# Fitting a minibinder to the helix and strands of an HMA protein

The surface this binder covers has two parts: a helix near the target's C-terminus, rich in leucine and basic residues, and a patch of strands where valines lie beside charged side chains. The target is a eukaryotic HMA domain-containing protein, and the binder is an 84-residue helical miniprotein.

Target: MGHAAPTERATIVLKVRNLTESDRESLPRALMNLEGVCNAAVDVLSGVVRVDGAASDSELLRALSALGKQAVVVTHTRGAGGAAARPPSSSAAMRAKLFLRLLKRNANCCS

Starting binder: PPPAEDFPLTERHERLIRLMAILFGLSVDTVRRQVRRYQGSPRQLLRVLKQGIRSPEIDEEQIEAVKRRLLEDGDDDIYFYLFN

A model of the two together, with the target as the first chain:
Amino acid sequence: MGHAAPTERATIVLKVRNLTESDRESLPRALMNLEGVCNAAVDVLSGVVRVDGAASDSELLRALSALGKQAVVVTHTRGAGGAAARPPSSSAAMRAKLFLRLLKRNANCCS
Amino acid sequence: PPPAEDFPLTERHERLIRLMAILFGLSVDTVRRQVRRYQGSPRQLLRVLKQGIRSPEIDEEQIEAVKRRLLEDGDDDIYFYLFN
């Protein structure tokens, strides 16, 4: 049993653009070679990669980039972490006004 | 009788309309009607979504729901535009 620094385990879901059929087997193997990765799963059809372990977002993005894959993190779920305090919720009326303001600004305007 | 408002909506419009309905908490029909009224192109709708995601009026719950829907739909280019 090795002495490990207190490393938070996480499930990191990434959206990866350039997945091909060959990536179905090779990409999980490549990700499993990274330090701290416990599991890696790839869904070529959806373009989603799920990684469980102690690897950081930046390490995963760098590894995928080295393999020629453009990726972005979708979620980063820490293990049994507590929920952070939530910000106050906006009202439906405020969101509707925001929608109309943004739509007018960006659509069918003089620019 | 008023003229038909037949701004054609593509499949890309309809996907973006559903995402806007989720993000802003509006019905799909309300969003669709306003998109037709202002003749919003898919590129303009994407900008509305991106600006909405950055707005303090939008709770993280709505943003998470948009992410979940994009993953279900497998829409890579929309996801990368909104969240990259």
């Amino acid at each position: 049993m090795g002495h490990a620094a207190p490393t938070e385990r996480a499930t990191i879901v990434l959206k990866v653009r350039n997945l091909t059929e060959s990536d179905r087997e090779s990409l999980p193997r490549a990700l499993m070679n990274l330090e701290g990765v416990c599991n890696a799963a790839v869904d070529v059809l959806s373009g989603v990669v799920r990684v469980d372990g102690a690897a950081s977002d930046s390490e995963l993005l760098r590894a995928l980039s080295a393999l020629g894959k453009q990726a972005v993190v979708v979620t980063h779920t820490r293990g049994a972490g507590g929920a952070a305090a939530r910000p106050p919720s906006s009202s439906a009326a405020m969101r509707a006004k925001l929608f109309l303001r943004l739509l007018k600004r960006n659509a069918n305007c003089c620019s | 009788p008023p003229p038909a408002e037949d701004f054609p909506l593509t499949e890309r419009h309809e996907r973006l309309i559903r995402l806007m309905a989720i993000l802003f908490g509006l019905s799909v029909d309300t969003v669709r009607r306003q998109v037709r009224r202002y003749q919003g192109s898919p590129r303009q709708l994407l900008r509305v979504l991106k600006q909405g995601i950055r707005s303090p009026e939008i709770d993280e719950e709505q943003i998470e729901a948009v992410k979940r829907r994009l993953l279900e739909d497998g829409d890579d280019d929309i996801y990368f535009y909104l969240f990259n």

All structures and binding outcomes here are computed, not measured. Each candidate mutates the baseline, the best binder so far, and is compared with it. Mutations carry forward only when a candidate becomes the baseline.

## Candidate 1

Problem: What happens on changing tyrosine 38 to asparagine, serine 55 to leucine and glutamate 61 to aspartate?

Solution: The calculation strongly disfavors the trio. In the baseline, Tyr38 in the binder's second helix rests on target Leu103 and Lys104, loop residue Ser55 meets target Leu98, and Glu61 has no steady partner. The candidate cannot be placed reliably, so the cause stays open.

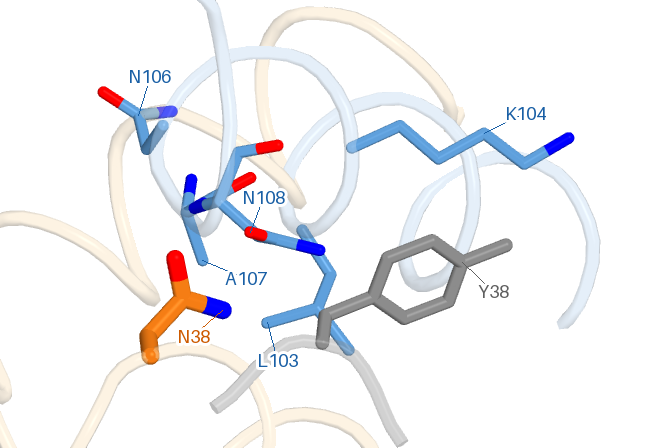
Tyrosine 38 to asparagine, overlaid on the earlier pose near target Leu103 and Lys104, with the old side chain gray, the new orange and target residues blue. Only one of the repeated predictions is pictured each time, with dashes for its possible hydrogen bonds; the text goes by what most predictions agree on, which may be fewer bonds.

## Candidate 2

Problem: How does tyrosine 79 to phenylalanine fare?

Solution: It is predicted to boost binding greatly and becomes the baseline. From the binder's fifth helix, the ring keeps target Val72 and Val74 and now also lies against target Lys15. Shedding the hydroxyl probably lets it settle among nonpolar groups without burying a polar atom.

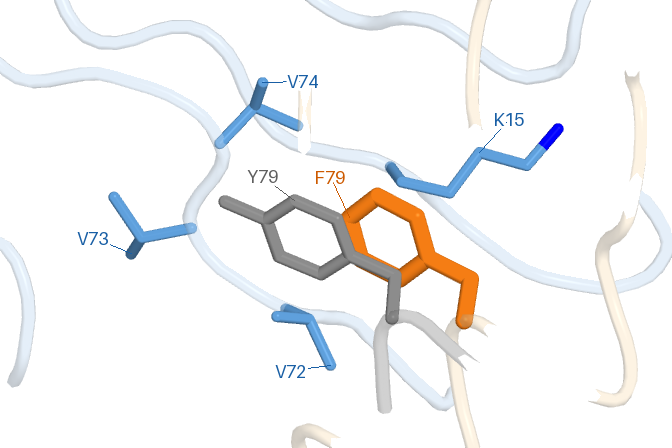
Tyrosine 79 to phenylalanine, with target Lys15, Val72 and Val74.

## Candidate 3

Problem: What about glutamine 34 to glutamate, lysine 67 to arginine and arginine 68 to leucine?

Solution: Predicted binding falls sharply. Position 34 stays against target Phe99 and Leu100, and position 68 gives up only a glancing contact. In the binder's fourth helix, however, Lys67 hydrogen-bonds to the backbone of target Val73, whereas arginine merely grazes Val74. That loss is a suspect, though it is not isolated here.

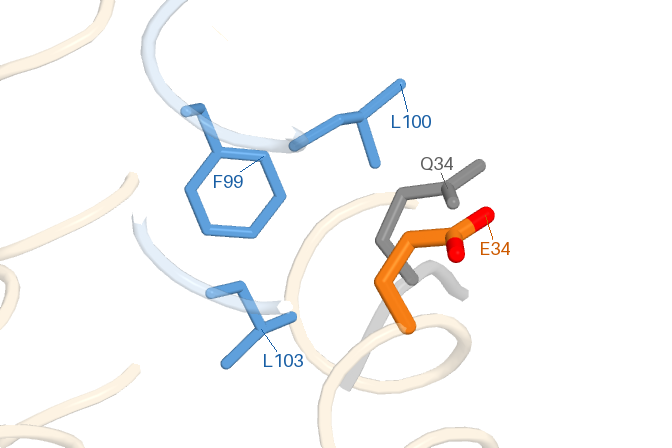
Glutamine 34 to glutamate, with target Phe99, Leu100 and Leu103.

## Candidate 4

Problem: What follows from tyrosine 38 to asparagine, glutamate 64 to arginine and arginine 68 to leucine?

Solution: The calculation favors this set, making it the baseline. Asn38 retains target Leu103 but releases Lys104 and Cys109. On the binder's fourth helix, two marginal positions engage: Arg64 rests on target Thr75, and Leu68 on target Val74. Better coverage of the strand may outweigh the lost ring, but the credit cannot be divided.

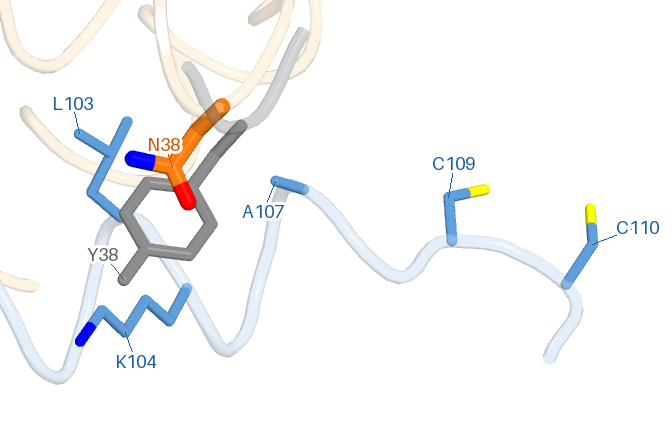
Tyrosine 38 to asparagine, with target Leu103, Lys104 and Cys109.

## Candidate 5

Problem: What does lysine 67 to arginine do alone?

Solution: It is predicted to diminish binding greatly. The charge and the packing against target Val74 remain, but the hydrogen bond moves from the backbone of target Val73 to that of Val74. Lysine's length and compact tip seem to suit this strand better than arginine's broad guanidinium group.

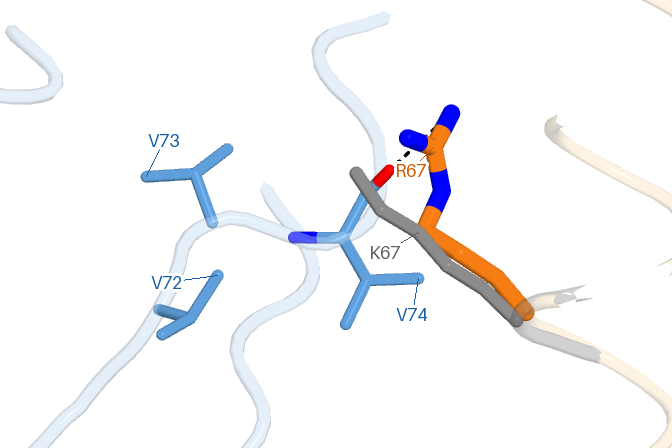
Lysine 67 to arginine, with target Val72, Val73 and Val74.

## Candidate 6

Problem: How do valine 31 to methionine, leucine 45 to tyrosine and lysine 67 to valine perform?

Solution: They are disfavored by the calculation. Met31 keeps target Phe99, and Tyr45, in the binder's third helix, leans more fully on target Leu103. Val67 still meets target Val74, but its side chain cannot hydrogen-bond to Val73. Binder Phe24 also loses its backbone bond to target Arg95, so several changes may contribute.

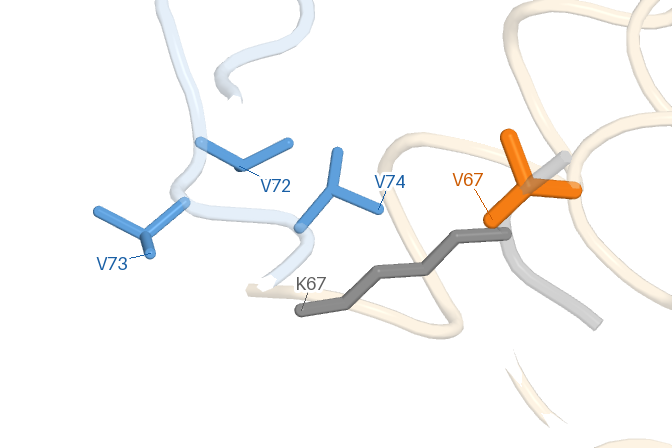
Lysine 67 to valine, with target Val72, Val73 and Val74.

## Candidate 7

Problem: What comes of valine 35 to threonine, aspartate 59 to asparagine and phenylalanine 83 to arginine?

Solution: A large drop in binding is predicted. Position 35 brushes target Leu103 either way. The binder's loop residue Asp59 hydrogen-bonds to target Ser89, which neutral asparagine hardly reaches. Arg83 keeps target Val72 but puts a charge against a greasy side chain. Either of these last two mutations could be costly.

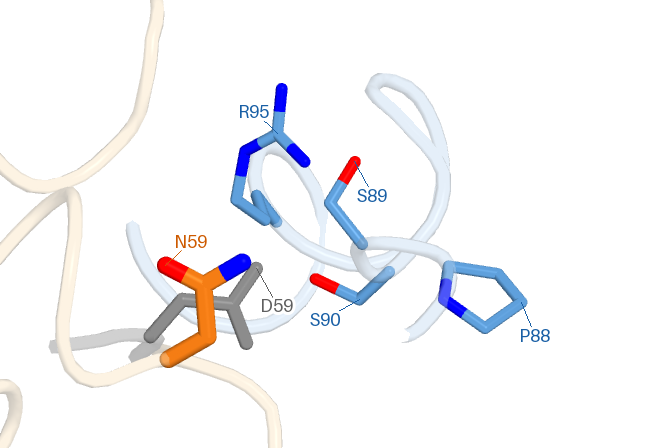
Aspartate 59 to asparagine, with target Ser89 and Ser90.

## Candidate 8

Problem: What if we change phenylalanine 79 to tyrosine?

Solution: The calculation strongly disfavors it. The ring keeps target Lys15 and Val72 but leaves Val74, and binder Lys67, Phe80 and Phe83 also lose contacts. One hydroxyl appears to unsettle the surrounding patch, consistent with candidate 2.

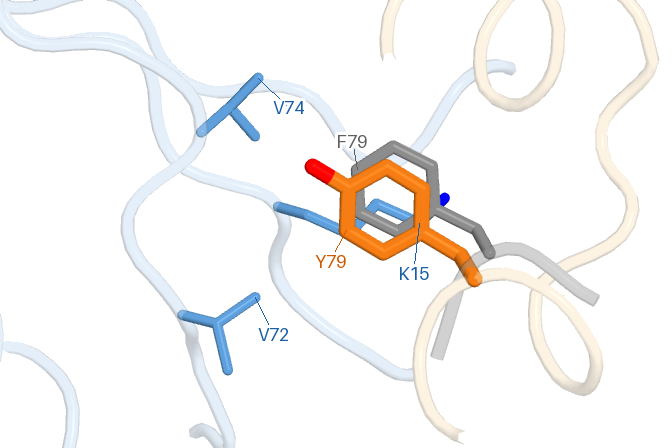
Phenylalanine 79 to tyrosine, with target Lys15, Val72 and Val74.

## Candidate 9

Problem: What is the effect of arginine 69 to glutamine?

Solution: Predicted binding is essentially unchanged, and the baseline stays. Neither side chain at this spot on the binder's fourth helix holds a steady target contact, which probably explains why the charge is dispensable.

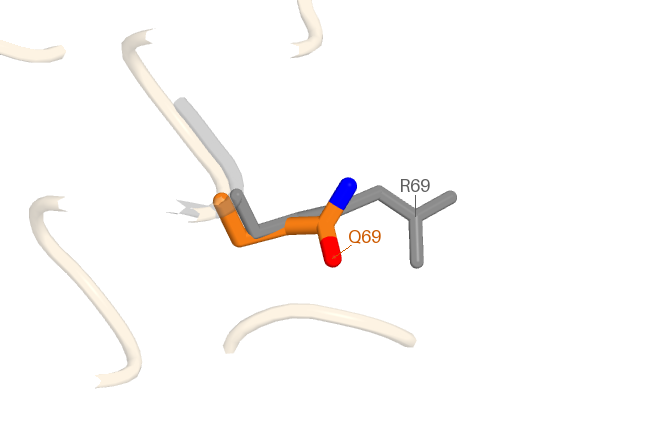
Arginine 69 to glutamine, with no target residue near enough to draw.

## Candidate 10

Problem: What happens with valine 31 to alanine, leucine 45 to isoleucine and phenylalanine 80 to methionine?

Solution: Together they are predicted to diminish binding sharply. Ala31 scarcely reaches target Phe99, and Ile45 loses a faint touch on target Leu103. Met80 retains target Arg17, Gln70 and Val72, but not Lys15 or Val16, which the broad ring covers. Thinner packing on both helix and strands is a plausible cause.

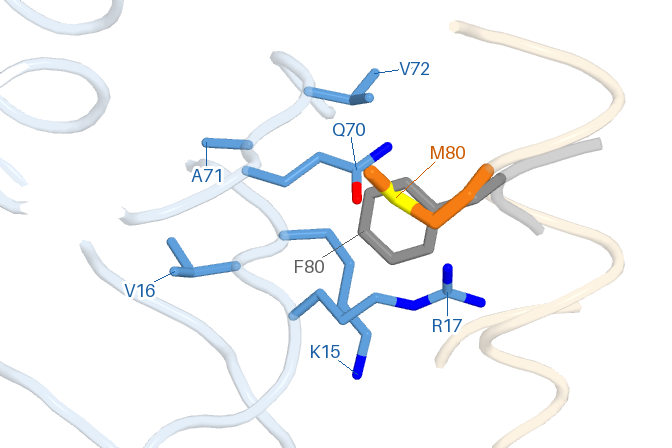
Phenylalanine 80 to methionine, with target Lys15, Val16, Arg17, Gln70 and Val72.

## Candidate 11

Problem: How about phenylalanine 24 to tyrosine, aspartate 59 to serine and phenylalanine 79 to arginine?

Solution: This combination is heavily disfavored by the calculation. Tyr24, in the binder's first helix, preserves the contacts with target Arg95, Leu98, Phe99 and Leu102. Ser59 loses target Ser89, Arg79 leaves the strands, and the pose shifts. Arginine probably suits a site between valines and a positive lysine poorly.

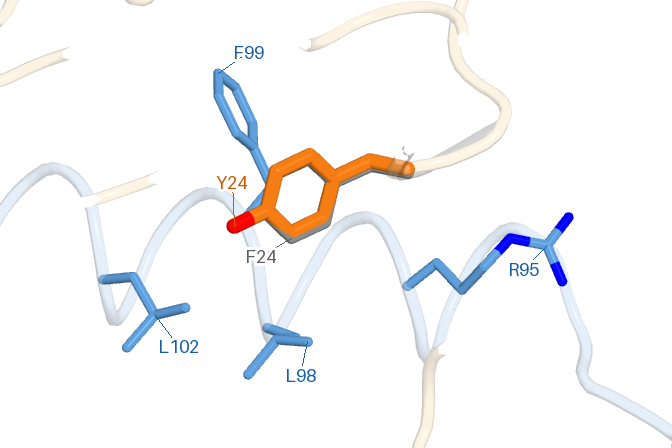
Phenylalanine 24 to tyrosine, with the old binder overlaid on the new pose, near target Arg95, Leu98, Phe99 and Leu102.

## Candidate 12

Problem: What results from lysine 67 to phenylalanine, phenylalanine 79 to tyrosine and phenylalanine 80 to aspartate?

Solution: Computed binding is far weaker. No dependable pose emerges, so the new contacts are unknown. The mutations remove the amine that bonds to target Val73 and make both ring positions over target Val72 more polar, which likely undermines the strand patch.

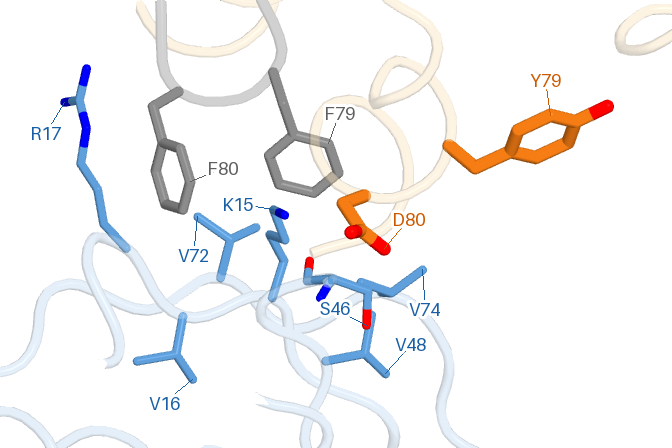
Phenylalanine 80 to aspartate and phenylalanine 79 to tyrosine, overlaid on the earlier pose near target Lys15, Arg17, Val72 and Val74.

## Candidate 13

Problem: How does glutamine 34 to glutamate fare alone?

Solution: The calculation is about indifferent, so the baseline stands. Both similarly shaped side chains lie against target Phe99 and Leu100 from the binder's second helix. This suggests candidate 3 suffers mainly from Arg67, which is harmful in the calculation even alone.

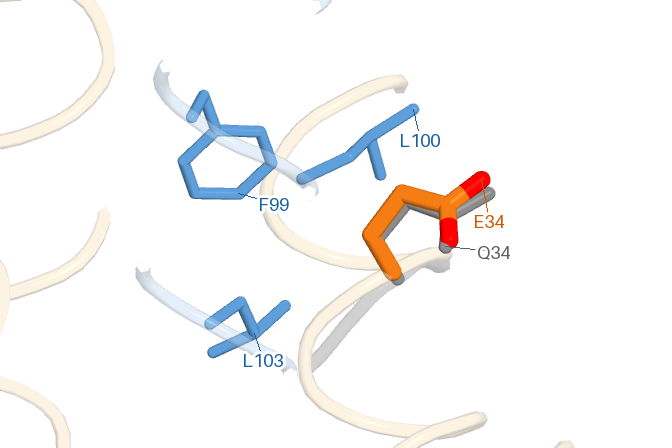
Glutamine 34 to glutamate, with target Phe99, Leu100 and Leu103.

## Candidate 14

Problem: What follows from phenylalanine 24 to glycine, asparagine 38 to histidine and glutamate 57 to lysine?

Solution: The set is predicted to diminish binding. His38 adds target Lys104 and Ala107, while Lys57 keeps the backbone bond to target Ser90 and the contact with Leu98. Gly24 only skims the target helix, and losing the ring against target Leu98, Phe99 and Leu102 is the likeliest cost.

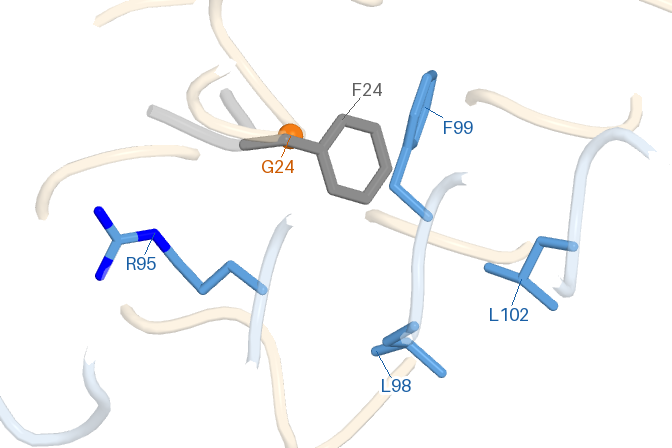
Phenylalanine 24 to glycine, with target Arg95, Leu98, Phe99 and Leu102.

## Candidate 15

Problem: What about leucine 68 to glutamate, leucine 71 to valine and phenylalanine 79 to tyrosine?

Solution: The calculation comes out strongly against them. Glu68 lets go of target Val74, and the shorter Val71 keeps target Val48 but loses Lys15 and Val74. Tyr79 retains the ring's partners here, so its contacts show no penalty, although candidate 8 makes it a suspect.

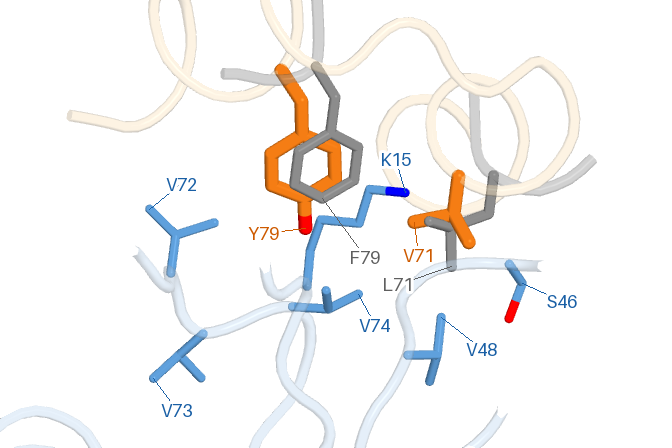
Phenylalanine 79 to tyrosine and leucine 71 to valine, with target Lys15, Val48, Val72 and Val74.

## Candidate 16

Problem: How do serine 41 to threonine, leucine 71 to valine and asparagine 84 to tyrosine perform?

Solution: They are predicted to boost binding and form the new baseline. Loop position 41 has no steady partner either way. Val71 gives up target Lys15 and Val48 but holds Val74. At the binder's C-terminus, Tyr84 trades a hydrogen bond to target Gln70 for packing against Gln70 and Val72. That added cover may help, though no mutation is tested alone.

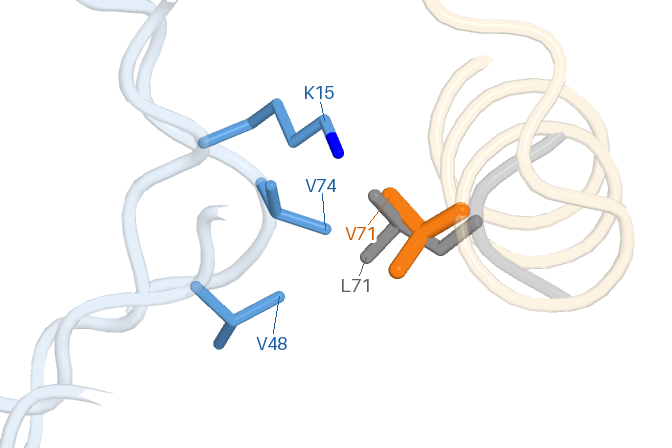
Leucine 71 to valine, with target Lys15, Val48 and Val74.

## Candidate 17

Problem: What comes of aspartate 59 to tyrosine, arginine 64 to tyrosine and phenylalanine 79 to leucine?

Solution: Predicted binding drops steeply. Tyr64 still meets target Thr75, but Tyr59 loses the hydrogen bonds to target Ser89 and Ser90. Leu79 keeps target Lys15 without reaching Val72 or Val74, hinting that being nonpolar is not enough. The pose shifts, and binder Phe24 loses target Arg95 and Leu98.

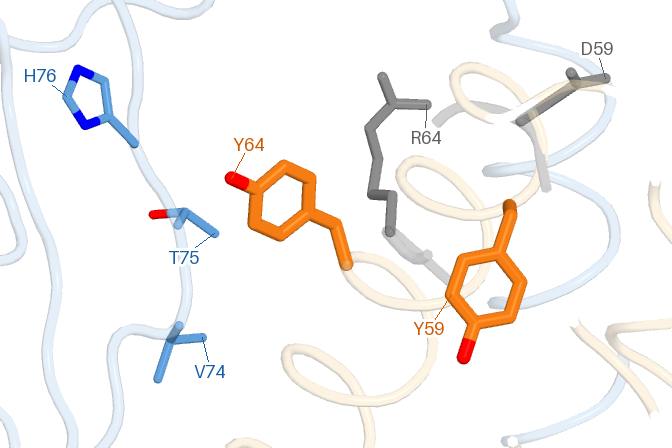
Arginine 64 to tyrosine and aspartate 59 to tyrosine, with the old binder overlaid on the new pose, near target Val74, Thr75 and His76.

## What this target wants

The best design is candidate 16, which also carries the mutations of candidates 2 and 4. It has a confidently modelled interface and is predicted to bind far better than the start.

Final binder: PPPAEDFPLTERHERLIRLMAILFGLSVDTVRRQVRRNQGTPRQLLRVLKQGIRSPEIDEEQIRAVKLRLVEDGDDDIFFYLFY

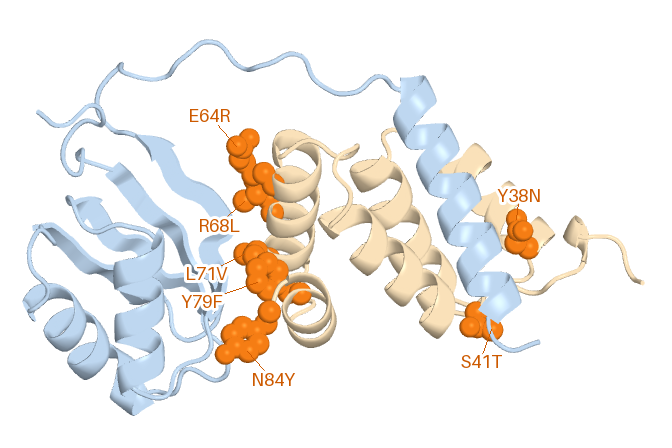
The final complex, with the target pale blue, the binder pale orange and side chains that differ from the start as orange spheres.

On the strands, the predictions most clearly favor binder Phe79 against target Lys15, Val72 and Val74, and binder Lys67 bonded to the backbone of target Val73. Binder Leu68, Val71, Phe80, Phe83 and Tyr84 extend the nonpolar cover, though their evidence comes from combined mutations.

On the target helix, the favored designs surround Phe99 and its neighboring leucines with binder Phe24, Leu26, Val31 and Val48. Between the two patches, they keep binder Asp59 hydrogen-bonded to target Ser89 and Ser90.

The predictions argue against tyrosine at binder position 79 and arginine at 67. More tentatively, they discourage other replacements there, shrinking the side chains at 24, 31 or 80, and replacing Asp59. Binder positions 34 and 69 each tolerate the change of charge tried.